Editing a minibinder against dihydroneopterin aldolase

The target is dihydroneopterin aldolase: MDTVFIEGLEVDTLIGAYDWERGIRQCLRLDLTFGWDIRPAAENDELEKALDYAEVTVAIDRFAQASRFELVETFAECLAAGLMNQFGIPWLRLRVTKPGVNTRASALGVEIERGCR

The starting binder is: HLRDINDPNAKPQIAFLLYVLAEKGAEEGWSQEDKESFKAHQKLFKENFPDDKGMVEEAEETTAEIIAQ

In silico complex, binder last:
Amino acid sequence: MDTVFIEGLEVDTLIGAYDWERGIRQCLRLDLTFGWDIRPAAENDELEKALDYAEVTVAIDRFAQASRFELVETFAECLAAGLMNQFGIPWLRLRVTKPGVNTRASALGVEIERGCR
Amino acid sequence: HLRDINDPNAKPQIAFLLYVLAEKGAEEGWSQEDKESFKAHQKLFKENFPDDKGMVEEAEETTAEIIAQ
């Protein structure tokens, strides 16, 4: 299956269970790969048949701005389910990276895959 | 279906929609269509997933803001 991707998308959100995290927005890096047959749009250069990655990006940013999850796992699960449903995406891979305050690791996060390829 | 409560993904799908609509309203103001959609999905979420108290409370706060406008 063809894929469309968005890599290095940075969003600000409330994330983490510690008291200090409940009051400060943190930047998450999102890397997304969507299963999407690009041939229908490419046949006649028809924008309306392509995955609207601009609208996907707006939805992602709005979700991040409004959500207040403690766990990156919950953030990832909700984002994936929402995007797949709203945009009719049959499969996605999502990597959510919390830039590290950990001097022994540059970053930490989760990577999930949902749907059927 | 986005609003099919029997879908095993219904809870996160509804939560996502509520968050996106809440932020859209804060950014652009609330269209009548978006107000109606938010209220309908908030009711559906509260009725079917009451144990997610954080999300229920957040959605009720947003509904109160819509009414106050």
């Amino acid at each position: 299956m063809d894929t469309v991707f968005i890599e290095g998308l940075e969003v600000d959100t409330l994330i983490g269970a510690y008291d200090w995290e409940r009051g400060i927005r943190q930047c998450l890096r999102l890397d997304l790969t969507f299963g999407w047959d690009i041939r229908p749009a490419a046949e006649n250069d028809e924008l309306e048949k392509a995955l609207d990655y601009a609208e996907v990006t707006v939805a992602i940013d709005r979700f991040a701005q409004a959500s207040r999850f403690e766990l990156v796992e919950t953030f990832a699960e909700c984002l994936a389910a929402g995007l797949m449903n709203q945009f009719g995406i049959p499969w996605l891979r999502l990597r959510v990276t919390k830039p590290g305050v950990n001097t022994r690791a540059s970053a930490l996060g989760v990577e999930i895959e949902r749907g059927c390829r | 279906h986005l609003r099919d409560i029997n879908d095993p993904n219904a809870k996160p799908q509804i939560a996502f929609l509520l968050y996106v609509l809440a932020e859209k309203g804060a950014e652009e103001g609330w269209s009548q269509e978006d107000k109606e959609s938010f209220k309908a999905h908030q009711k559906l979420f509260k009725e079917n997933f009451p144990d997610d108290k954080g999300m229920v409370e957040e959605a009720e706060e947003t509904t109160a803001e819509i009414i106050a406008q």

All structures and effects described here are computed predictions that have not been verified by measurement.

Trial 1. With the starting binder as the baseline, is its L2H+E23L variant predicted to bind at least as well?

Result: No, it falls short. In the binder's first helix, Leu23 keeps the contacts Glu23 makes with target Arg62 and Gln65 and adds Ala66. Binder position 2, in a loop, has no lasting contact either way. The contacts do not explain the decline, and the baseline stays.

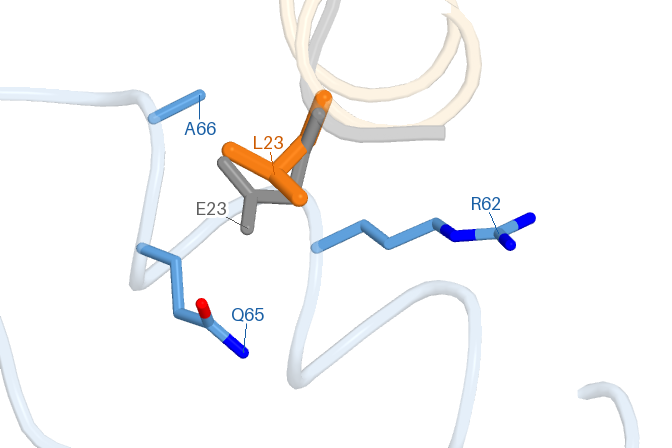
E23L beside target Arg62, Gln65 and Ala66, with the old side chain gray, the new one orange and target residues blue. The close-ups each come from a single predicted structure, whose polar contacts are dashed; some don't hold up in repeat predictions, and the text doesn't count them.

Trial 2. Does F16W+K24A make the binder stickier to the target?

Result: No, it is predicted to be far less sticky. Binder Phe16, in the first helix, lies against a largely hydrophobic patch of target Phe63, Cys78, Leu79, Gly82 and Leu83. Trp16 loses target Cys78, reaches Ala59 and hydrogen-bonds to Gln86. Binder Ala24 still meets target Arg62, as Lys24 does. The larger ring may fit the patch poorly, though the shortened lysine could also contribute.

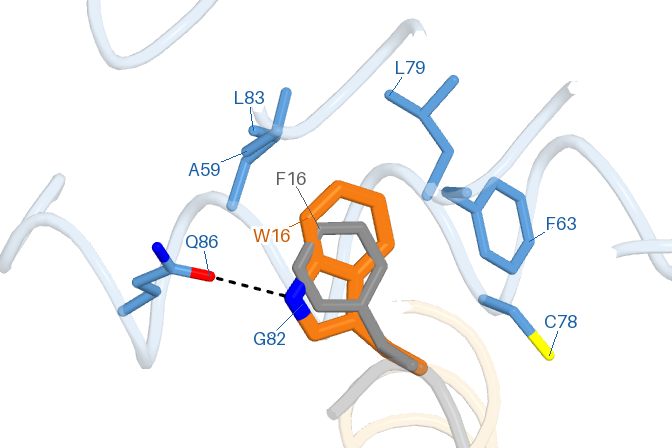
F16W among target Ala59, Phe63, Cys78, Leu79, Gly82, Leu83 and Gln86.

Trial 3. Up, down or flat: how does E28W+E58Q affect predicted binding?

Result: Down. Binder Glu28 forms a salt bridge with target Arg62, and binder Glu58, in the third helix, forms one with Arg68 in a target loop. Trp28 only grazes its arginine, while Gln58 keeps contact without the charge pairing. Losing these attractions is a plausible cost, but the edits cannot be judged separately.

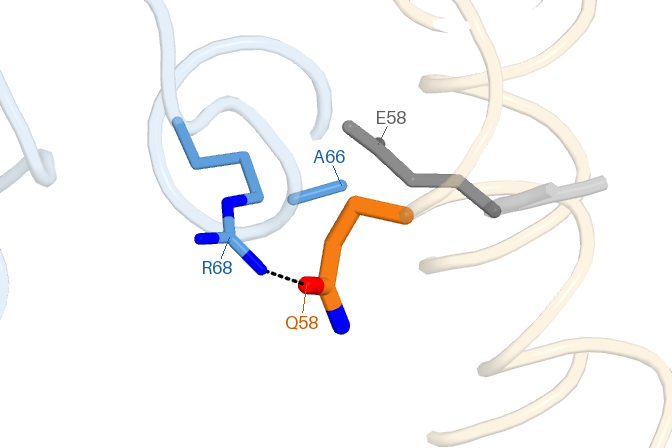
E58Q beside target Ala66 and Arg68.

Trial 4. If the baseline acquires L2N+V20H, which way is binding expected to move?

Result: Sharply downward, most likely. Binder Val20 rests against Arg62 and Phe63 on a target helix. His20 exchanges these for target Ala59, and binder Phe16 loses target Leu83. Since binder position 2 still makes no lasting contact, the likelier cause is a polar ring replacing a compact hydrophobic side chain.

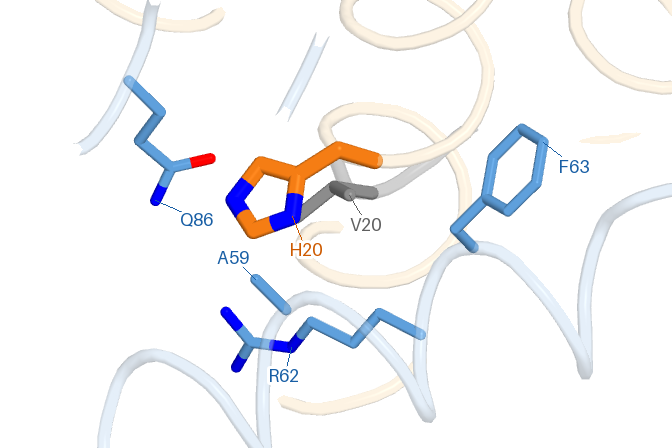
V20H with target Ala59, Arg62, Phe63 and Gln86.

Trial 5. A variant needs to be at least as good as the baseline. Does E23I+I67E clear that bar?

Result: Yes, it is predicted to surpass it. Binder Ile23 retains target Arg62 and Gln65 and adds Ala66, while binder Glu27 no longer sits near the like charge of target Asp61. Yet the same changes accompany Leu23 in trial 1, so they do not explain the gain. Binder position 67, in the third helix, has no lasting contact before or after, though an indirect effect is possible. Both edits enter the baseline.

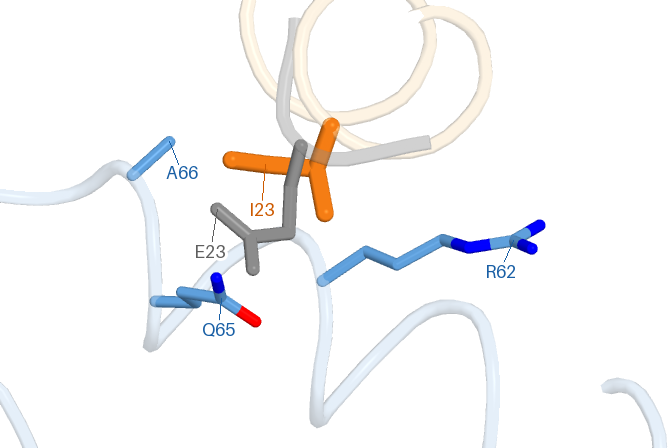
E23I beside target Arg62, Gln65 and Ala66.

Trial 6. Does Y19W+V20E make the binder stickier?

Result: No, far less sticky in the prediction. In the baseline, binder Tyr19 lies against target Phe63, Ala66 and Phe69, and binder Val20 against target Arg62 and Phe63. The variant cannot be placed reliably, so its contacts are unknown. Extra bulk, a charge beside nonpolar surface, or both may be responsible.

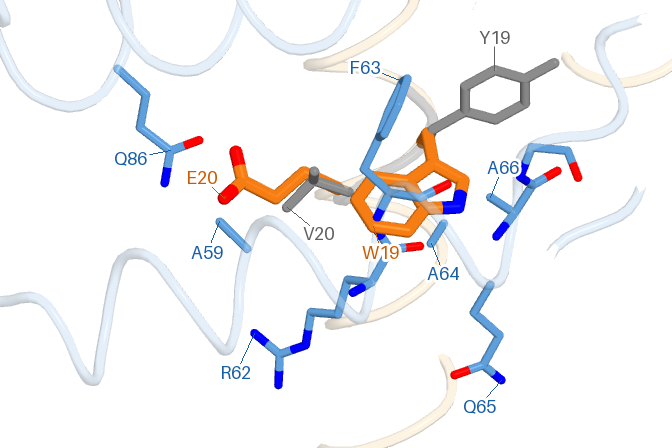
Y19W+V20E laid onto the earlier design's pose, near target Arg62, Phe63, Ala66 and Ser67.

Trial 7. Up, down or flat: what does Y19V+E27N do to predicted binding?

Result: Far down. Binder Val19 keeps target Phe63 and Ala66 but no longer reaches Phe69. Binder Asn27 gives up the salt bridge to target Arg62 and merely brushes Gln65. Nearby contacts shift too, with binder Met55 now meeting target Phe69. These shifts apparently cannot make up for losing the ring and the charge together.

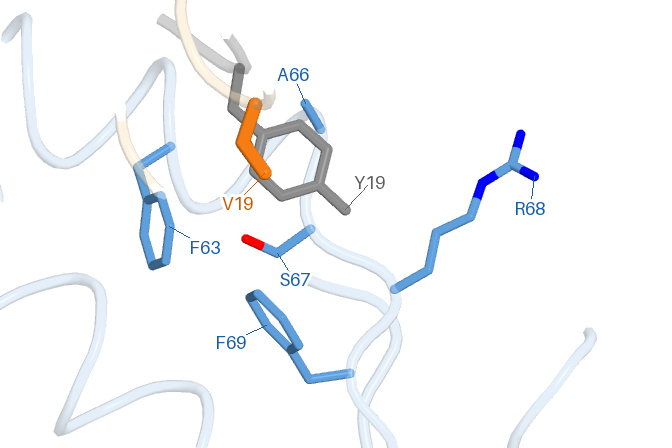
Y19V with target Phe63, Ala66, Ser67, Arg68 and Phe69.

Trial 8. Suppose the baseline takes on F16V+E27W. Where would modelled binding go?

Result: Steeply downward. The edits remove binder Phe16's ring from the hydrophobic patch and binder Glu27's charge from beside target Arg62. No dependable bound arrangement emerges. Valine is probably too small to cover the patch, although either edit could be costly.

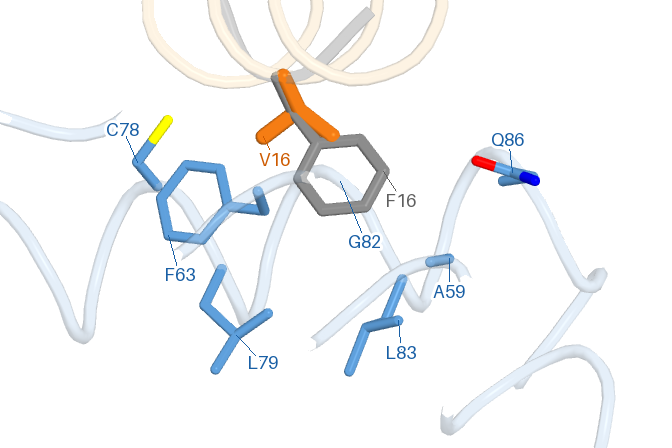
F16V laid onto the earlier design's pose, near target Phe63, Leu79, Gly82 and Leu83.

Trial 9. Does I23G+E58F at least match the baseline?

Result: Yes, and it is predicted to surpass it by a wide margin. Binder Gly23 only skims target Arg62 and Ala66, where Ile23 makes fuller contact. Binder Phe58 lies against target Arg68 in place of a salt bridge, and binder Glu61 now pairs with that arginine. An aromatic ring suits arginine's flat, extended side chain, and glycine may ease crowding, but neither effect is isolated. Both edits enter the baseline.

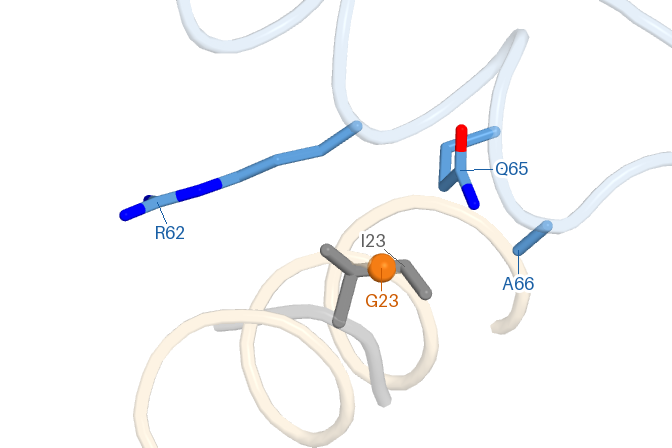
I23G beside target Arg62, Gln65 and Ala66.

Trial 10. Is the binder stickier with P8S+Y19F?

Result: No, it is predicted to be about equally sticky. Binder Phe19 meets target Phe63, Ala66, Ser67 and Phe69 just as Tyr19 does, suggesting that the ring matters more than the hydroxyl. Binder position 8, in a loop, makes no lasting contact in either form. The baseline stays.

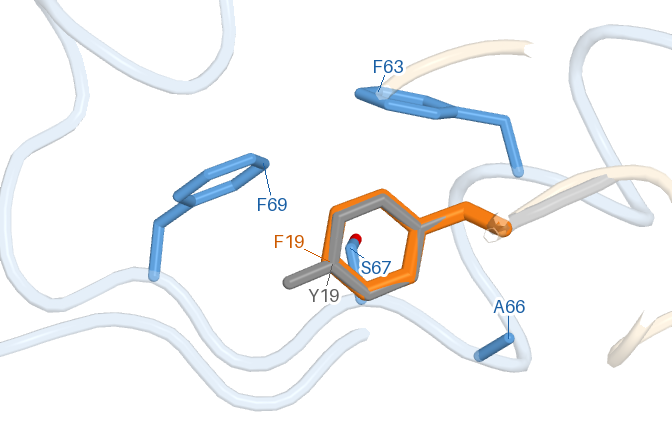
Y19F with target Phe63, Ala66, Ser67 and Phe69.

Trial 11. Up, down or flat: how does predicted binding respond to A15W+E28D?

Result: Down. Binder Ala15, in the first helix, hardly reaches target Cys78, whereas Trp15 contacts target Phe69, Thr74 and Cys78. Binder Asp28 preserves the salt bridge to target Arg62. Added contact thus guarantees nothing: tryptophan may be too bulky, or the shorter aspartate may pair less comfortably.

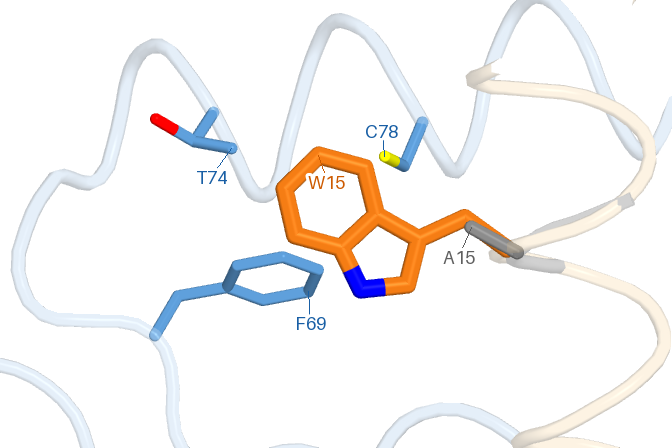
A15W beside target Phe69, Thr74 and Cys78.

Trial 12. If the baseline acquires Q13R+Y19F, which way is binding expected to move?

Result: Probably nowhere; it stays flat. Binder Arg13, in the first helix, keeps the contacts of Gln13 with target Ala81 and Asn85. Binder Phe19 again preserves those of tyrosine, supporting the idea that either ring serves. Neither edit is kept.

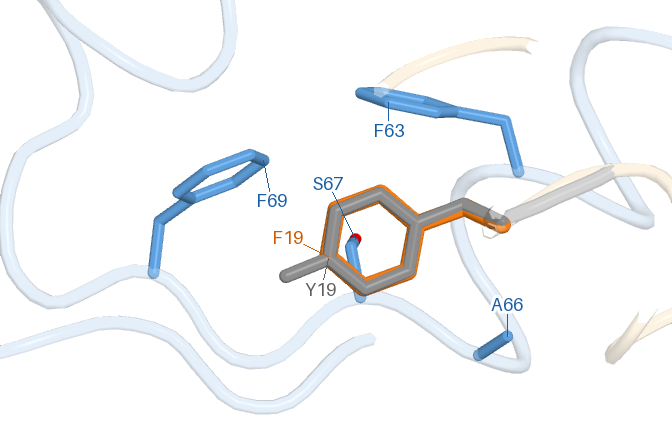
Y19F against target Phe63, Ala66, Ser67 and Phe69.

Trial 13. Does E57R+F58L meet the standard set by the baseline?

Result: No, it is predicted to fall short. Binder Leu58 makes only glancing contact with target Ala66 and Arg68, where Phe58 rests against the arginine. Binder Arg57 loses the faint contact Glu57 has with that same residue. This fits a useful role for the ring, although reversing a charge near target Arg68 may also hurt.

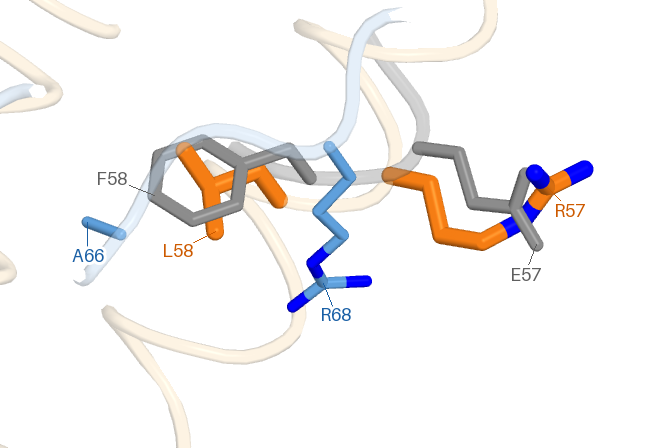
E57R+F58L beside target Ala66 and Arg68.

Trial 14. Does G23A+D51G make the binder stickier?

Result: No, about equally sticky as modelled. Binder Ala23 makes firmer contact with target Arg62 than glycine does, and binder Glu27 also settles against that arginine. Binder loop position 51 has no lasting contact either way. There appears to be room for a methyl group at position 23, but the baseline stays.

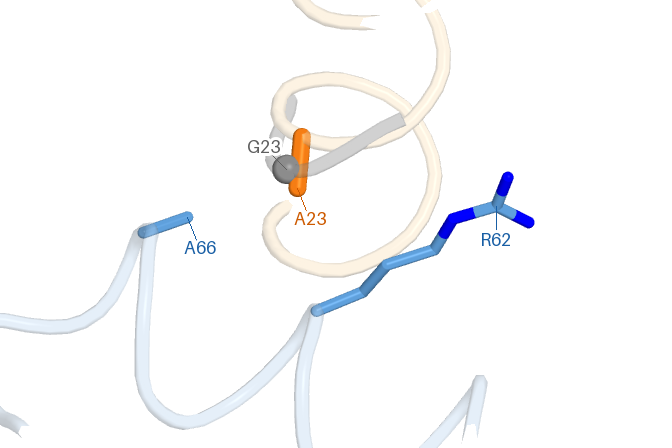
G23A beside target Arg62 and Ala66.

Trial 15. Up, down or flat: where does F16S+K24W take predicted binding?

Result: Far down. Binder Phe16 covers the hydrophobic patch in the baseline, and binder Lys24 lies along target Arg62. The variant has no trustworthy placement to compare. Small, polar serine is probably a poor substitute for the ring, though the bulk of Trp24 may contribute.

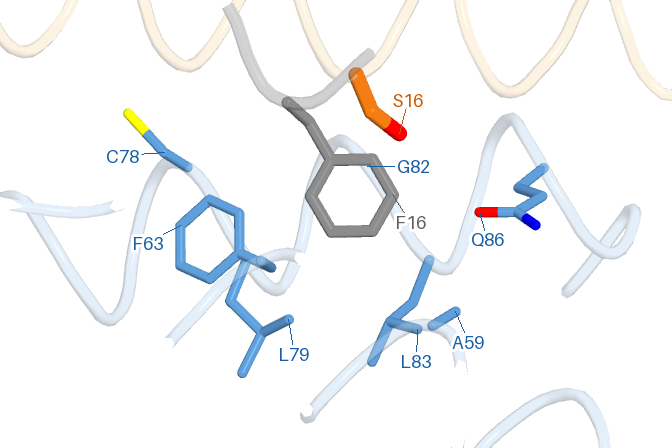
F16S near target Phe63, Cys78, Leu79, Gly82 and Leu83.

Trial 16. Suppose Q13M+E27L is added to the baseline. Which way would predicted binding move?

Result: Most likely it stays flat. Binder Met13 keeps target Ala81 and Asn85. Binder Leu27 loses the salt bridge but lies against target Arg62 and Gln65, while binder Lys24 sits near that arginine's like charge. Nonpolar contact may offset the lost pairing. Neither edit is kept.

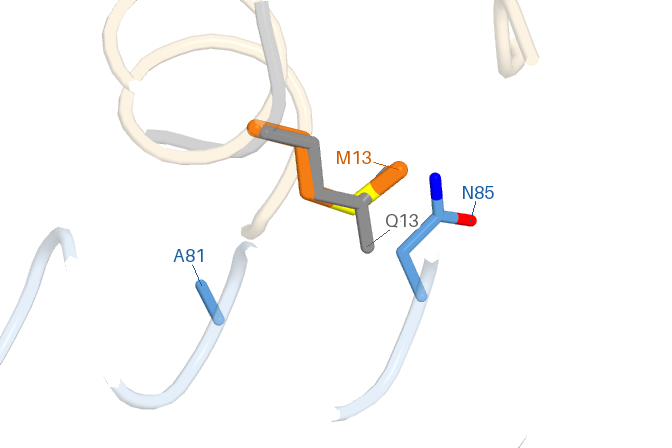
Q13M beside target Ala81 and Asn85.

Trial 17. Is the R3I+A15I variant at least as good as the baseline?

Result: Yes, it is predicted to be better. Binder Ile15 engages target Phe69 and Cys78, where alanine only grazes the cysteine. Binder Pro12 regains target Cys78, while binder Val20 loses target Arg62. Binder loop position 3 just brushes target Asn85 before and after, so added hydrophobic contact at position 15 is the likelier, though unproven, cause. Both edits enter the baseline.

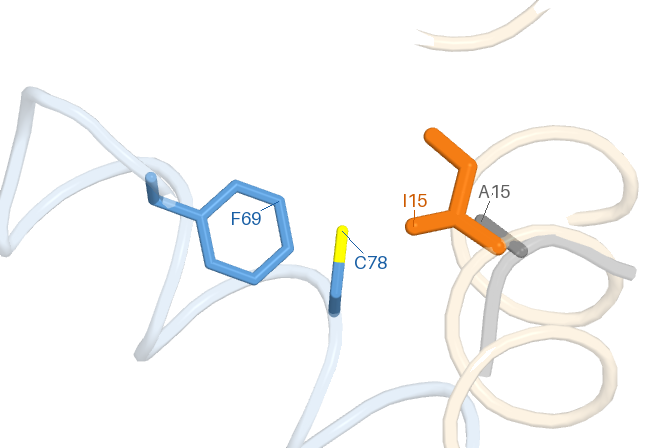
A15I beside target Phe69 and Cys78.

Trial 18. Does P12N+F16Y make the binder stickier?

Result: No, it is computed to be about equally sticky. Binder Asn12 keeps target Glu77 and Cys78 but loses Ala81. Binder Tyr16 retains most of the hydrophobic patch, giving up target Cys78 and adding a hydrogen bond to Gln86. Gains and losses may cancel, and the baseline stays.

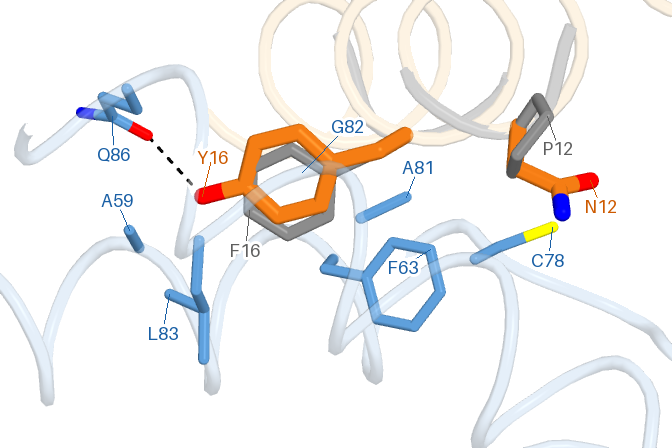
P12N+F16Y near target Phe63, Cys78, Ala81, Gly82, Leu83 and Gln86.

The best design overall comes from trial 17. It carries R3I+A15I+E23G+E58F+I67E relative to the start, is predicted to bind far better, and has a confidently modelled interface.

Its sequence is: HLIDINDPNAKPQIIFLLYVLAGKGAEEGWSQEDKESFKAHQKLFKENFPDDKGMVEFAEETTAEIEAQ

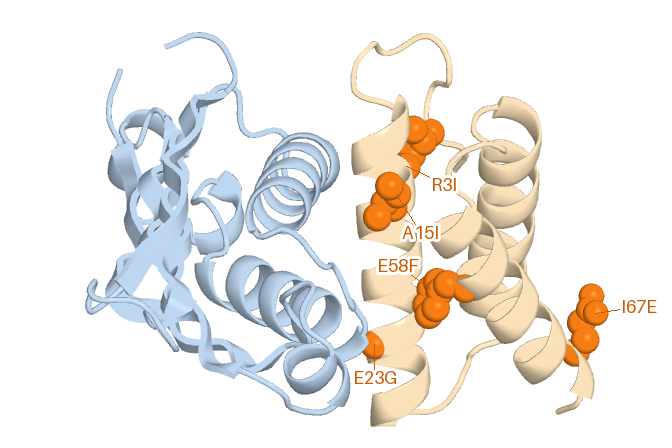
The whole final complex, with the target pale blue, the binder pale orange and side chains that differ from the start as orange spheres.

The predictions favor a binder whose first helix covers the target's nonpolar surface around Phe63, Phe69, Cys78, Leu79 and Leu83. On the binder, that means phenylalanine or tyrosine at 16 and 19, compact valine at 20, and a medium-sized hydrophobic residue such as isoleucine at 15. Glycine or alanine suits position 23, while 13 accepts several long side chains. Target Arg68 appears best served by binder Phe58, and target Arg62 by glutamates at binder positions 27 and 28, although leucine is tolerated at 27.

The predictions disfavor binders with tryptophan at 15, 16 or 19, small residues at 16 or 19, histidine or glutamate at 20, or no negative charge at 28. Because the edits come in pairs, each of these preferences remains an inference.